# Mutating a minibinder against the ribonuclease P protein component

The site studied here, on the ribonuclease P protein component of Picosynechococcus sp., mixes positively charged side chains with aromatic rings and exposed backbone. Covering such a surface displaces water from polar groups, so a binder must supply new partners for them while also fitting against the rings. Our candidate is a helical minibinder of 93 residues. All structures and binding effects described here are computed, and none has been measured.

Target sequence: MGLPKEHRLKHWRDFKTIYSQGKRFRGDALAIILLPQPAAPTKIGISISRKVSKKAVVRNLIKRRIRHACRTLLPQIQPGWHIVIAVRYNARECEYEHFLQELKRLLIQAEVFHGH

Starting binder: SPEERDQAASDRLFDQLQEAKKSPEISEPLRELMGAVMYAIDAHGITAEQAAAMLRRGFAALSPAVQEEQLAVLERLGRNSPEAQKLYELVRQ

In silico complex, binder last:
Amino acid sequence: MGLPKEHRLKHWRDFKTIYSQGKRFRGDALAIILLPQPAAPTKIGISISRKVSKKAVVRNLIKRRIRHACRTLLPQIQPGWHIVIAVRYNARECEYEHFLQELKRLLIQAEVFHGH
Amino acid sequence: SPEERDQAASDRLFDQLQEAKKSPEISEPLRELMGAVMYAIDAHGITAEQAAAMLRRGFAALSPAVQEEQLAVLERLGRNSPEAQKLYELVRQ
């Protein structure tokens, strides 16, 4: 269900570095911020604030749906990237399929999807 | 809705900071401050007003030499960059 450990961003310091140095691509429900990390596996983290929902159970459900989409797309994502997925307000109404399609589109825009 | 207007305002500020920080003339302390503000928008859901205040206070806490140097840089960059001009206006108070 979750991402393999080698593909998880774990440390808040890594998130801040990505925001300081990375590039953002914005969608309706999600944004992604990416920073190159050559010769390393791609790592993905999810950032979601209480502005999206004050209920922890809702935020955790949204994270699970996004992680599922990430796991599905992972074989098609180029190695060598640190990626933060920032959850936007509109994500509250989204299911797995929406996240899958939007993440795919954003990753294509960022030129880190294999199918290019 | 008030939530949509705030999101639009914070998106604009985020994008302005992201564009402005591309310049190699932005010092590392200022770049780190800008990144911290951008992170707070996404991770802590602060409003655009709160983000601007965080930026102003963080800039004022930088050393006087960095403040003086970076104000001159932002003013110069602002002639050809609306994003740098916005950042200049925000930090000079």

At the start, the binder's helix 1 runs past the target's Arg24, Arg26, Lys51, Arg88 and Tyr89, while helix 2 lies against the target's Phe15 and Tyr19. Each variant is made from the baseline, the best design so far, and compared with it.

## Q7R/R31F

Q7R/R31F scores far below the baseline and yields no reliable model of the complex. The binder's Gln7 had hydrogen-bonded to the backbone of target Tyr89, while its Arg31, in helix 2, only grazed target Ser20. An arginine at position 7 may be repelled by the target's nearby Arg88, though the two mutations cannot be judged separately.

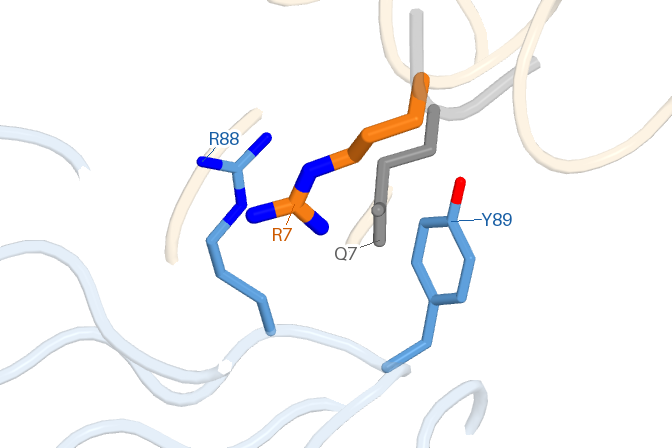
Q7R near target Arg88 and Tyr89, with the old side chain in gray, the new one in orange and target residues in blue. Each close-up shows one of several predicted models, with close polar atoms joined by dashes; the text follows the consensus of the predictions, so the two can differ.

## D15P/Q18E/D42E

Predicted binding is much weaker with D15P/Q18E/D42E, and the binder's placement becomes uncertain. In helix 1, Asp15 had formed salt bridges with target Arg24 and Arg26, and Gln18 had rested on Arg24. In helix 2, Asp42 had engaged target Tyr19, Ala86 and Arg24. Proline both removes a charge and tends to disrupt a helix, making it one plausible culprit.

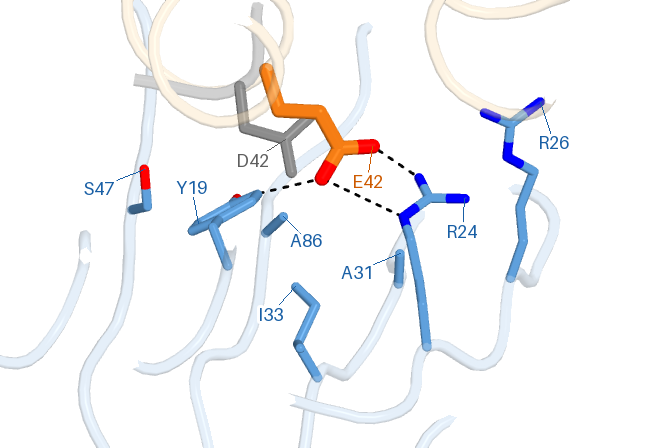
D42E among target residues including Tyr19, Arg24 and Ala86.

## E3K/Q18K/K21G

E3K/Q18K/K21G is predicted to be very harmful, leaving no dependable binding arrangement. Along helix 1, Glu3 had touched target Tyr89, Gln18 had touched Arg24, and Lys21 had hydrogen-bonded to the backbone of Ser20. The new lysines may be unwelcome near a positive surface, and glycine has no side chain to make that hydrogen bond.

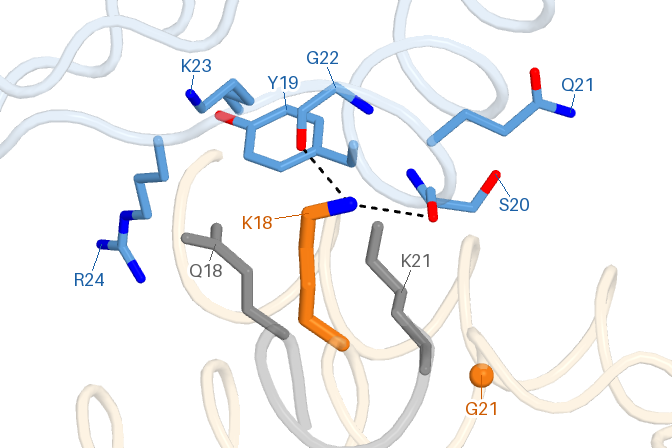
Q18K and K21G beside the target stretch from Tyr19 to Arg24.

## Q7V/G35W/M38W

With Q7V/G35W/M38W, the binder scores far below the baseline and cannot be placed with confidence. Valine lacks the amide that Gln7 offered the backbone of target Tyr89. Gly35 and Met38, in helix 2, had only brushed target Tyr19, but light contact need not mean spare room, and two tryptophans may crowd this face.

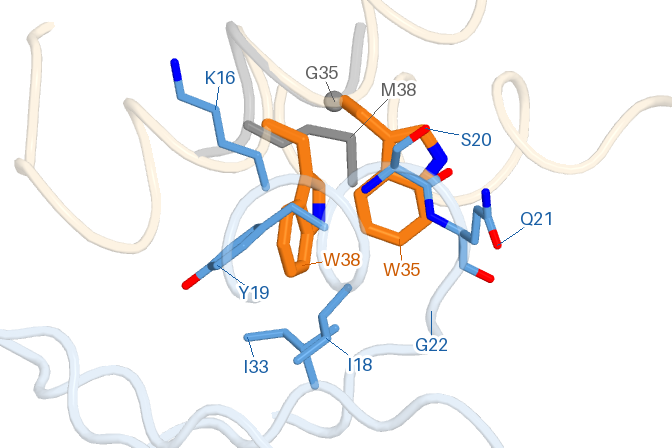
G35W and M38W near target Tyr19 and Ser20, with the variant laid onto the earlier design's pose.

## Q16M/A72R/Y88R

Q16M/A72R/Y88R is predicted to be helpful and becomes the baseline. These binder positions, in helices 1, 4 and 5, make no lasting target contact before or after. Elsewhere, Met38 settles against target Tyr19 and Gln7 loses its hydrogen bond to Tyr89. The contacts do not clearly explain the gain, which may arise through the binder's own fold.

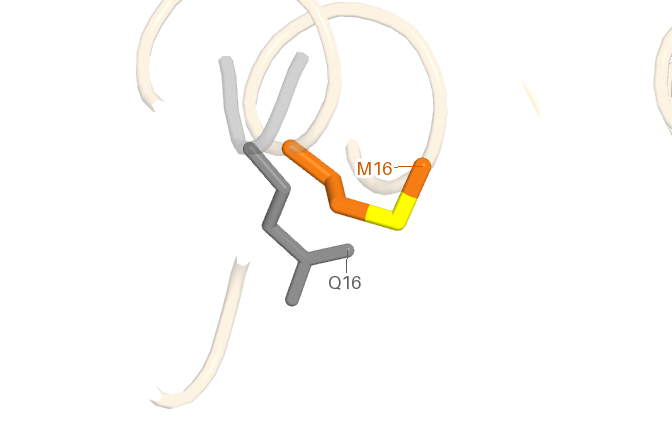
Q16M, with no target residue close enough to be drawn.

## D6P/R31E

D6P/R31E makes predicted binding much weaker, and no convincing complex emerges. The binder's Asp6 had paired with target Lys51, and its Arg31 now lies against Ser20 in the baseline. Proline removes that salt bridge and may distort helix 1, although the charge reversal in helix 2 could also contribute.

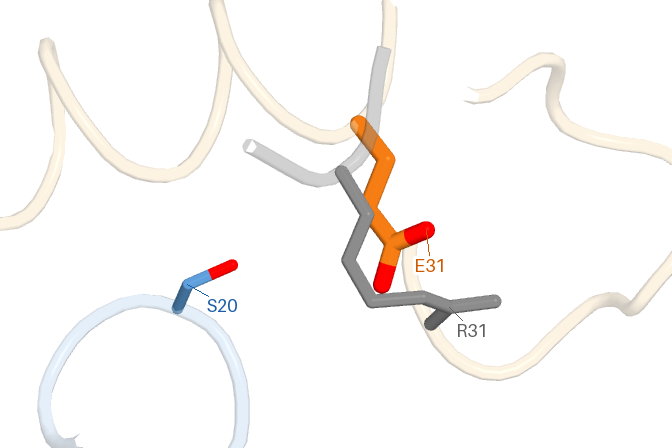
R31E next to target Ser20.

## Q7Y/M38N/Y39K

Q7Y/M38N/Y39K falls far below the baseline, with no trustworthy placement on the target. Gln7 had only skimmed target Arg88 and Tyr89, but Met38 had leaned on Tyr19, and Tyr39 on Phe15, Lys16 and Tyr19. Asparagine and lysine probably cover this largely aromatic patch less well than methionine and tyrosine do.

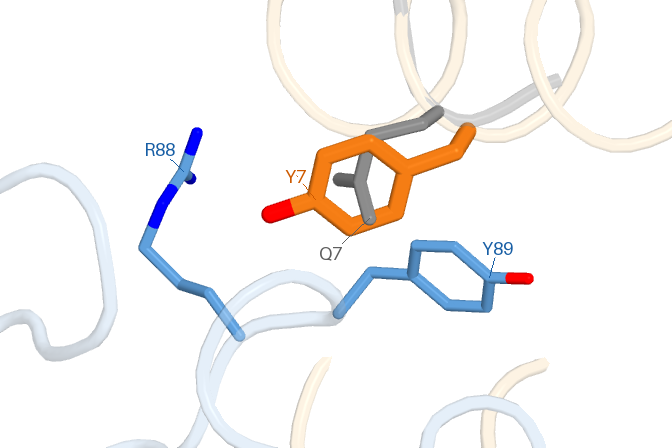
Q7Y near target Arg88 and Tyr89, with the variant laid onto the earlier design's pose.

## D6Y/D11N/I46D

The prediction for D6Y/D11N/I46D is strongly harmful. Tyr6 hardly reaches target Lys51, formerly the salt-bridge partner of Asp6. Asn11 still touches target Arg26 and hydrogen-bonds to Arg88, but the salt bridges Asp11 made with both are gone. In the loop after helix 2, Asp46 loses the backbone hydrogen bond from Ile46 to Lys51, and Met38 also leaves Tyr19. Asparagine preserves aspartate's shape, so the changes at position 11 suggest that shape cannot replace charge.

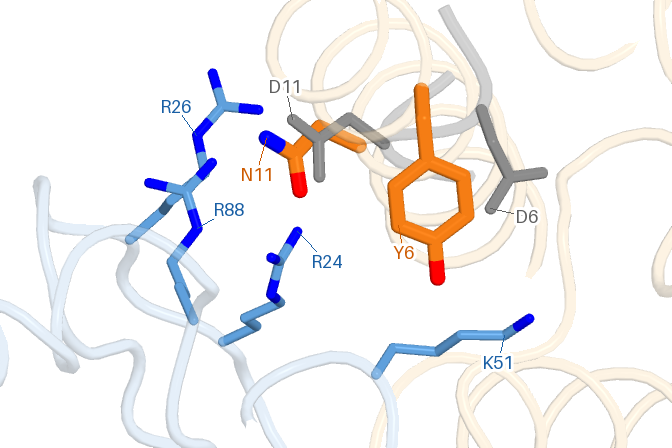
D11N and D6Y with target Arg24, Arg26, Lys51 and Arg88.

## Q7H/Q18F/T47L

Q7H/Q18F/T47L is predicted to be harmless but no help, so the baseline stays. His7 lies against target Lys51. Phe18 trades the hydrogen bond from Gln18 to the backbone of target Gly22 for packing on Lys23 and Arg24, while loop residue Leu47 loses a faint touch on Lys51. The binder's Asp11 leaves Arg26 and takes over Lys51 from Asp6, and helix 2 gains contacts with target Gln21 and Lys16. Gains and losses appear to cancel.

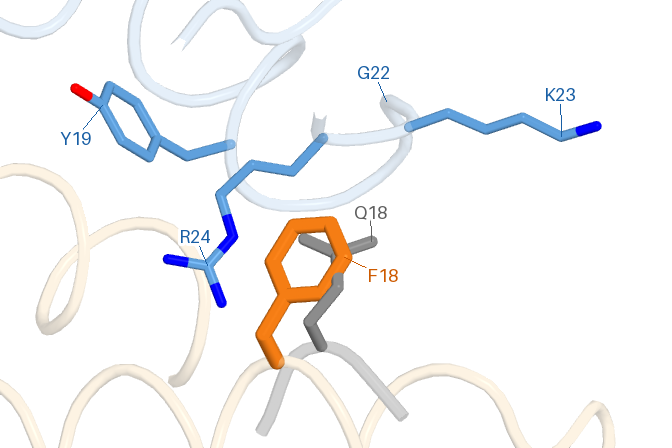
Q18F beside target Tyr19, Gly22, Lys23 and Arg24.

## D15E/E28Y/I46L

Predicted binding is weaker with D15E/E28Y/I46L. Glu15 keeps the salt bridge to target Arg26 but drops the one to Arg24, suggesting that side-chain length matters alongside charge. Tyr28, in helix 2, loses a marginal contact with target Gln21. Leu46 gives up the backbone hydrogen bond to Lys51, which passes to the binder's Gly45.

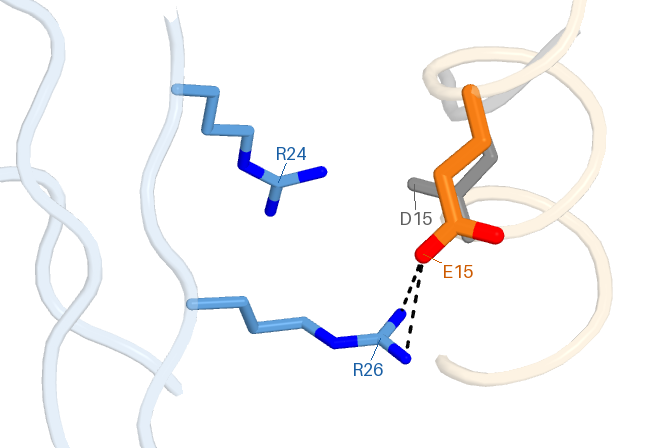
D15E with target Arg24 and Arg26.

## S10G/D42E

S10G/D42E scores far below the baseline. Gly10 loses serine's slight contact with target Lys51 and may loosen helix 1. Glu42 still touches target Tyr19 and gains a salt bridge to Arg24, but lacks the hydrogen bond to Tyr19 and the packing on Ala86 that Asp42 had. Some contacts form elsewhere, while the binder's Phe14 leaves Tyr19 and its Lys21 leaves Ser20. Both variants with Glu42 fare badly, hinting that the shorter aspartate fits better.

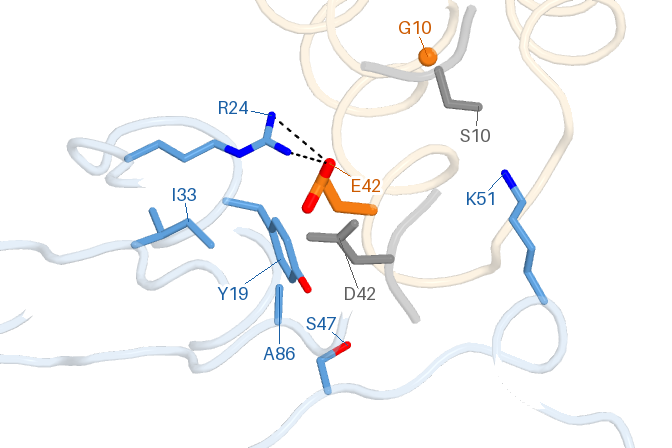
D42E and S10G among target residues including Tyr19, Arg24, Lys51 and Ala86.

## P29E/A52E

Predicted binding is stronger with P29E/A52E, and both mutations join the baseline. Neither position, in helices 2 and 3, holds a steady target contact before or after, and the binder's Phe14 loses its contact with target Tyr19. The contacts therefore offer no explanation, though added negative charge may attract the positive target from a distance.

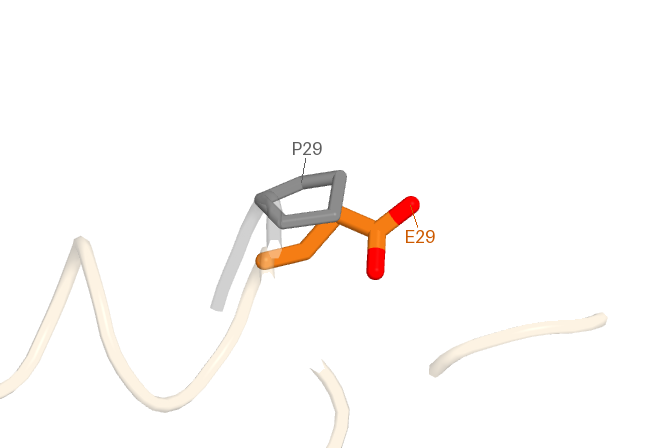
P29E, with no target residue near enough to be shown.

## Q18R/G35A/I46F

Q18R/G35A/I46F is predicted to be very harmful, and the complex is no longer modelled with confidence. Gln18 had hydrogen-bonded to the backbone of target Gly22, Gly35 had sat just off Tyr19 and Ser20, and the backbone of Ile46 had bonded to Lys51. Arginine may be repelled by target Arg24, or the added bulk at positions 35 and 46 may not fit.

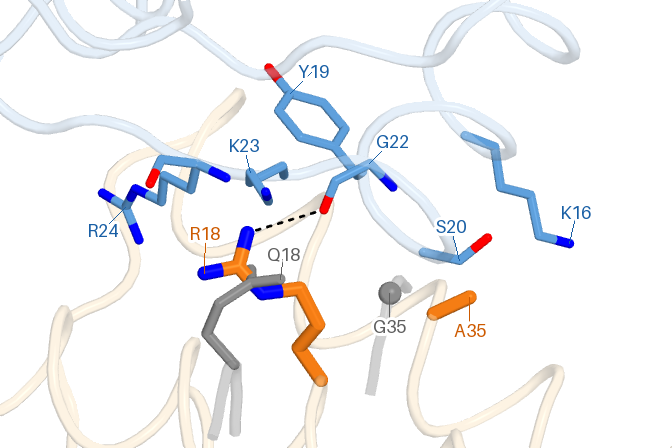
Q18R and G35A near target Tyr19, Ser20, Gly22 and Arg24.

## Q7E/F14D/H44K

Q7E/F14D/H44K scores above the baseline and replaces it. Gln7 had simply rested on target Arg88, whereas Glu7 adds a salt bridge to it, packs against Tyr89 and hydrogen-bonds to the Tyr89 backbone. Asp14 converts the packing of Phe14 on target Arg24 into salt bridges with Arg24 and Arg26. Lys44, in helix 2, only grazes target Ser49, as His44 did. The binder's Asp42 also pairs with Arg24, while Gln18 releases Gly22. Matching acids to arginines is the likely benefit, though no mutation is tested alone.

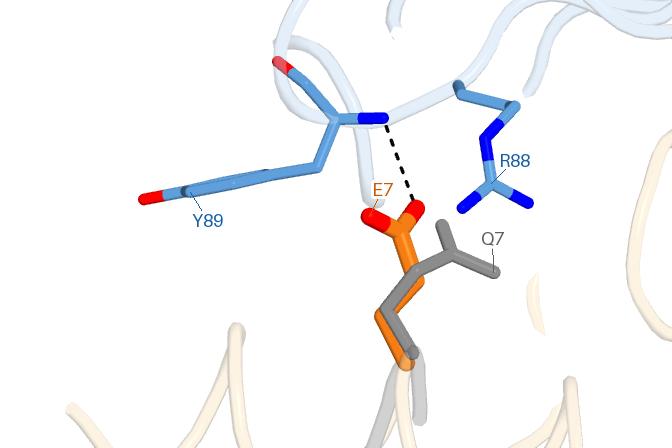
Q7E with target Arg88 and Tyr89.

## D14F/E89D

D14F/E89D is predicted to be harmful. The restored Phe14 lies against target Arg24 but cannot replace the salt bridges to Arg24 and Arg26. The binder's Asp42 also loses Arg24, and its Glu4 leaves target Tyr89. Binder position 89, in helix 5, makes no steady contact with either side chain, so position 14 is the likelier cause.

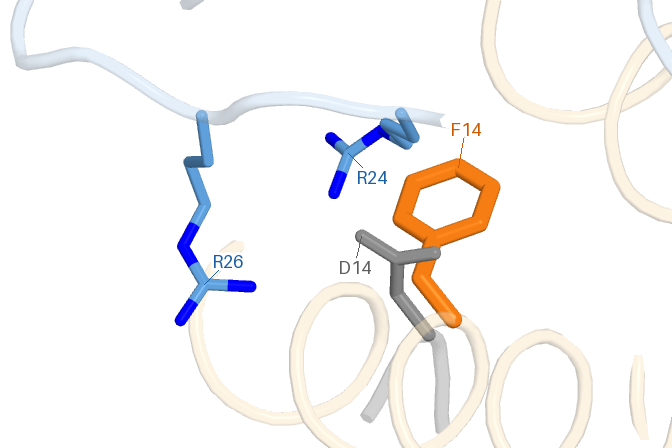
D14F with target Arg24 and Arg26.

## D15R/Y39D

Predicted binding becomes much weaker with D15R/Y39D. Arg15 loses the salt bridge from Asp15 to target Arg26 and finds no steady partner. Asp39 still touches target Tyr19 but no longer reaches Phe15, and the binder's Glu4 and Glu7 both leave Tyr89. Like-charge repulsion and lost aromatic packing probably combine here.

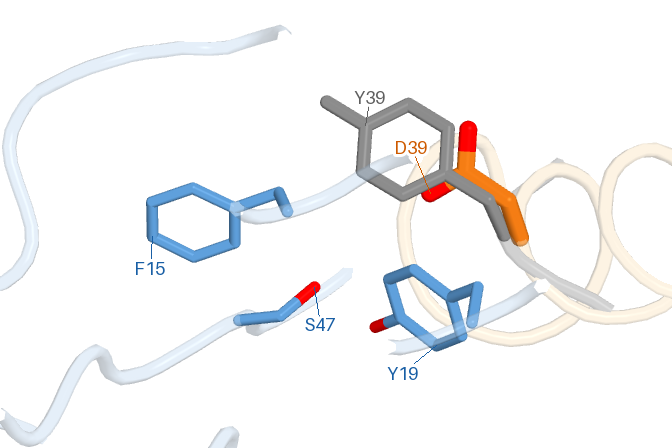
Y39D near target Phe15, Tyr19 and Ser47.

## D14F/K21L/E75R

D14F/K21L/E75R scores below the baseline. Phe14 packs against target Tyr19 and Arg24, again at the cost of the Asp14 salt bridges, and the Asp42 and Glu4 contacts with Arg24 and Tyr89 again vanish. Leu21 touches target Ser20 but cannot donate the hydrogen bonds Lys21 made to the backbone of Tyr19, Ser20 and Gly22. Position 75, in helix 4, has no steady contact either way. This second decline with Phe14 strengthens the case for aspartate.

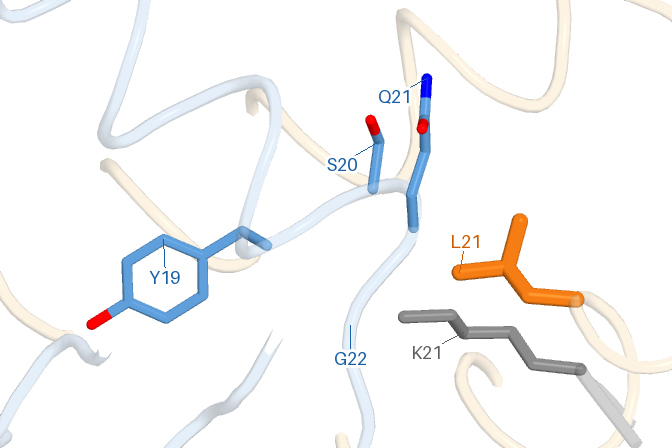
K21L beside target Tyr19, Ser20, Gln21 and Gly22.

## The resulting design

The best design carries Q16M/A72R/Y88R, P29E/A52E and Q7E/F14D/H44K. Its predicted binding is much stronger than the starting binder's, and its interface is modelled with confidence.

Final binder: SPEERDEAASDRLDDMLQEAKKSPEISEELRELMGAVMYAIDAKGITAEQAEAMLRRGFAALSPAVQEEQLRVLERLGRNSPEAQKLRELVRQ

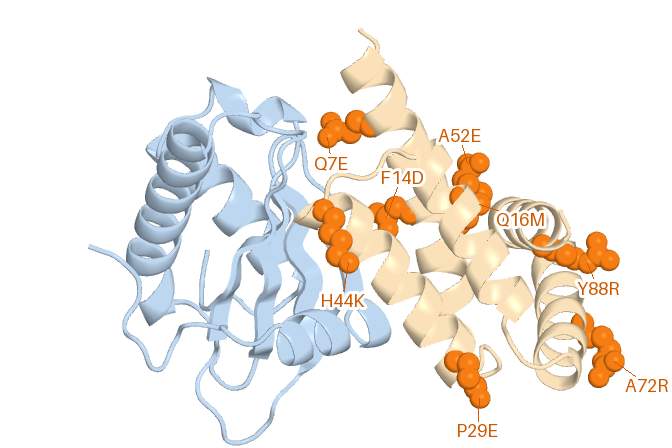
The whole final complex, with the target in pale blue, the binder in pale orange and side chains that differ from the start as orange spheres.

## What this target wants from a binder

The predictions favor an acidic face on helix 1: Asp6 for target Lys51, Glu7 and Asp11 for Arg88, and Asp11, Asp14 and Asp15 for Arg26, with Asp14 also reaching Arg24. Further along, the binder's Lys21 supplies hydrogen bonds to the target backbone around Ser20.

On helix 2, they favor nonpolar and aromatic cover, with Met38 on target Tyr19 and Tyr39 on both Phe15 and Tyr19. A short acid, Asp42, links target Tyr19 and Arg24, and the backbone of loop residue Ile46 holds Lys51.

The predictions argue against positive side chains facing the target's arginines, proline or glycine within helix 1, enlarging Gly35, lengthening Asp15 or Asp42, and replacing Tyr39 or Ile46. Because mutations were always made in groups, these preferences for individual positions remain inferences.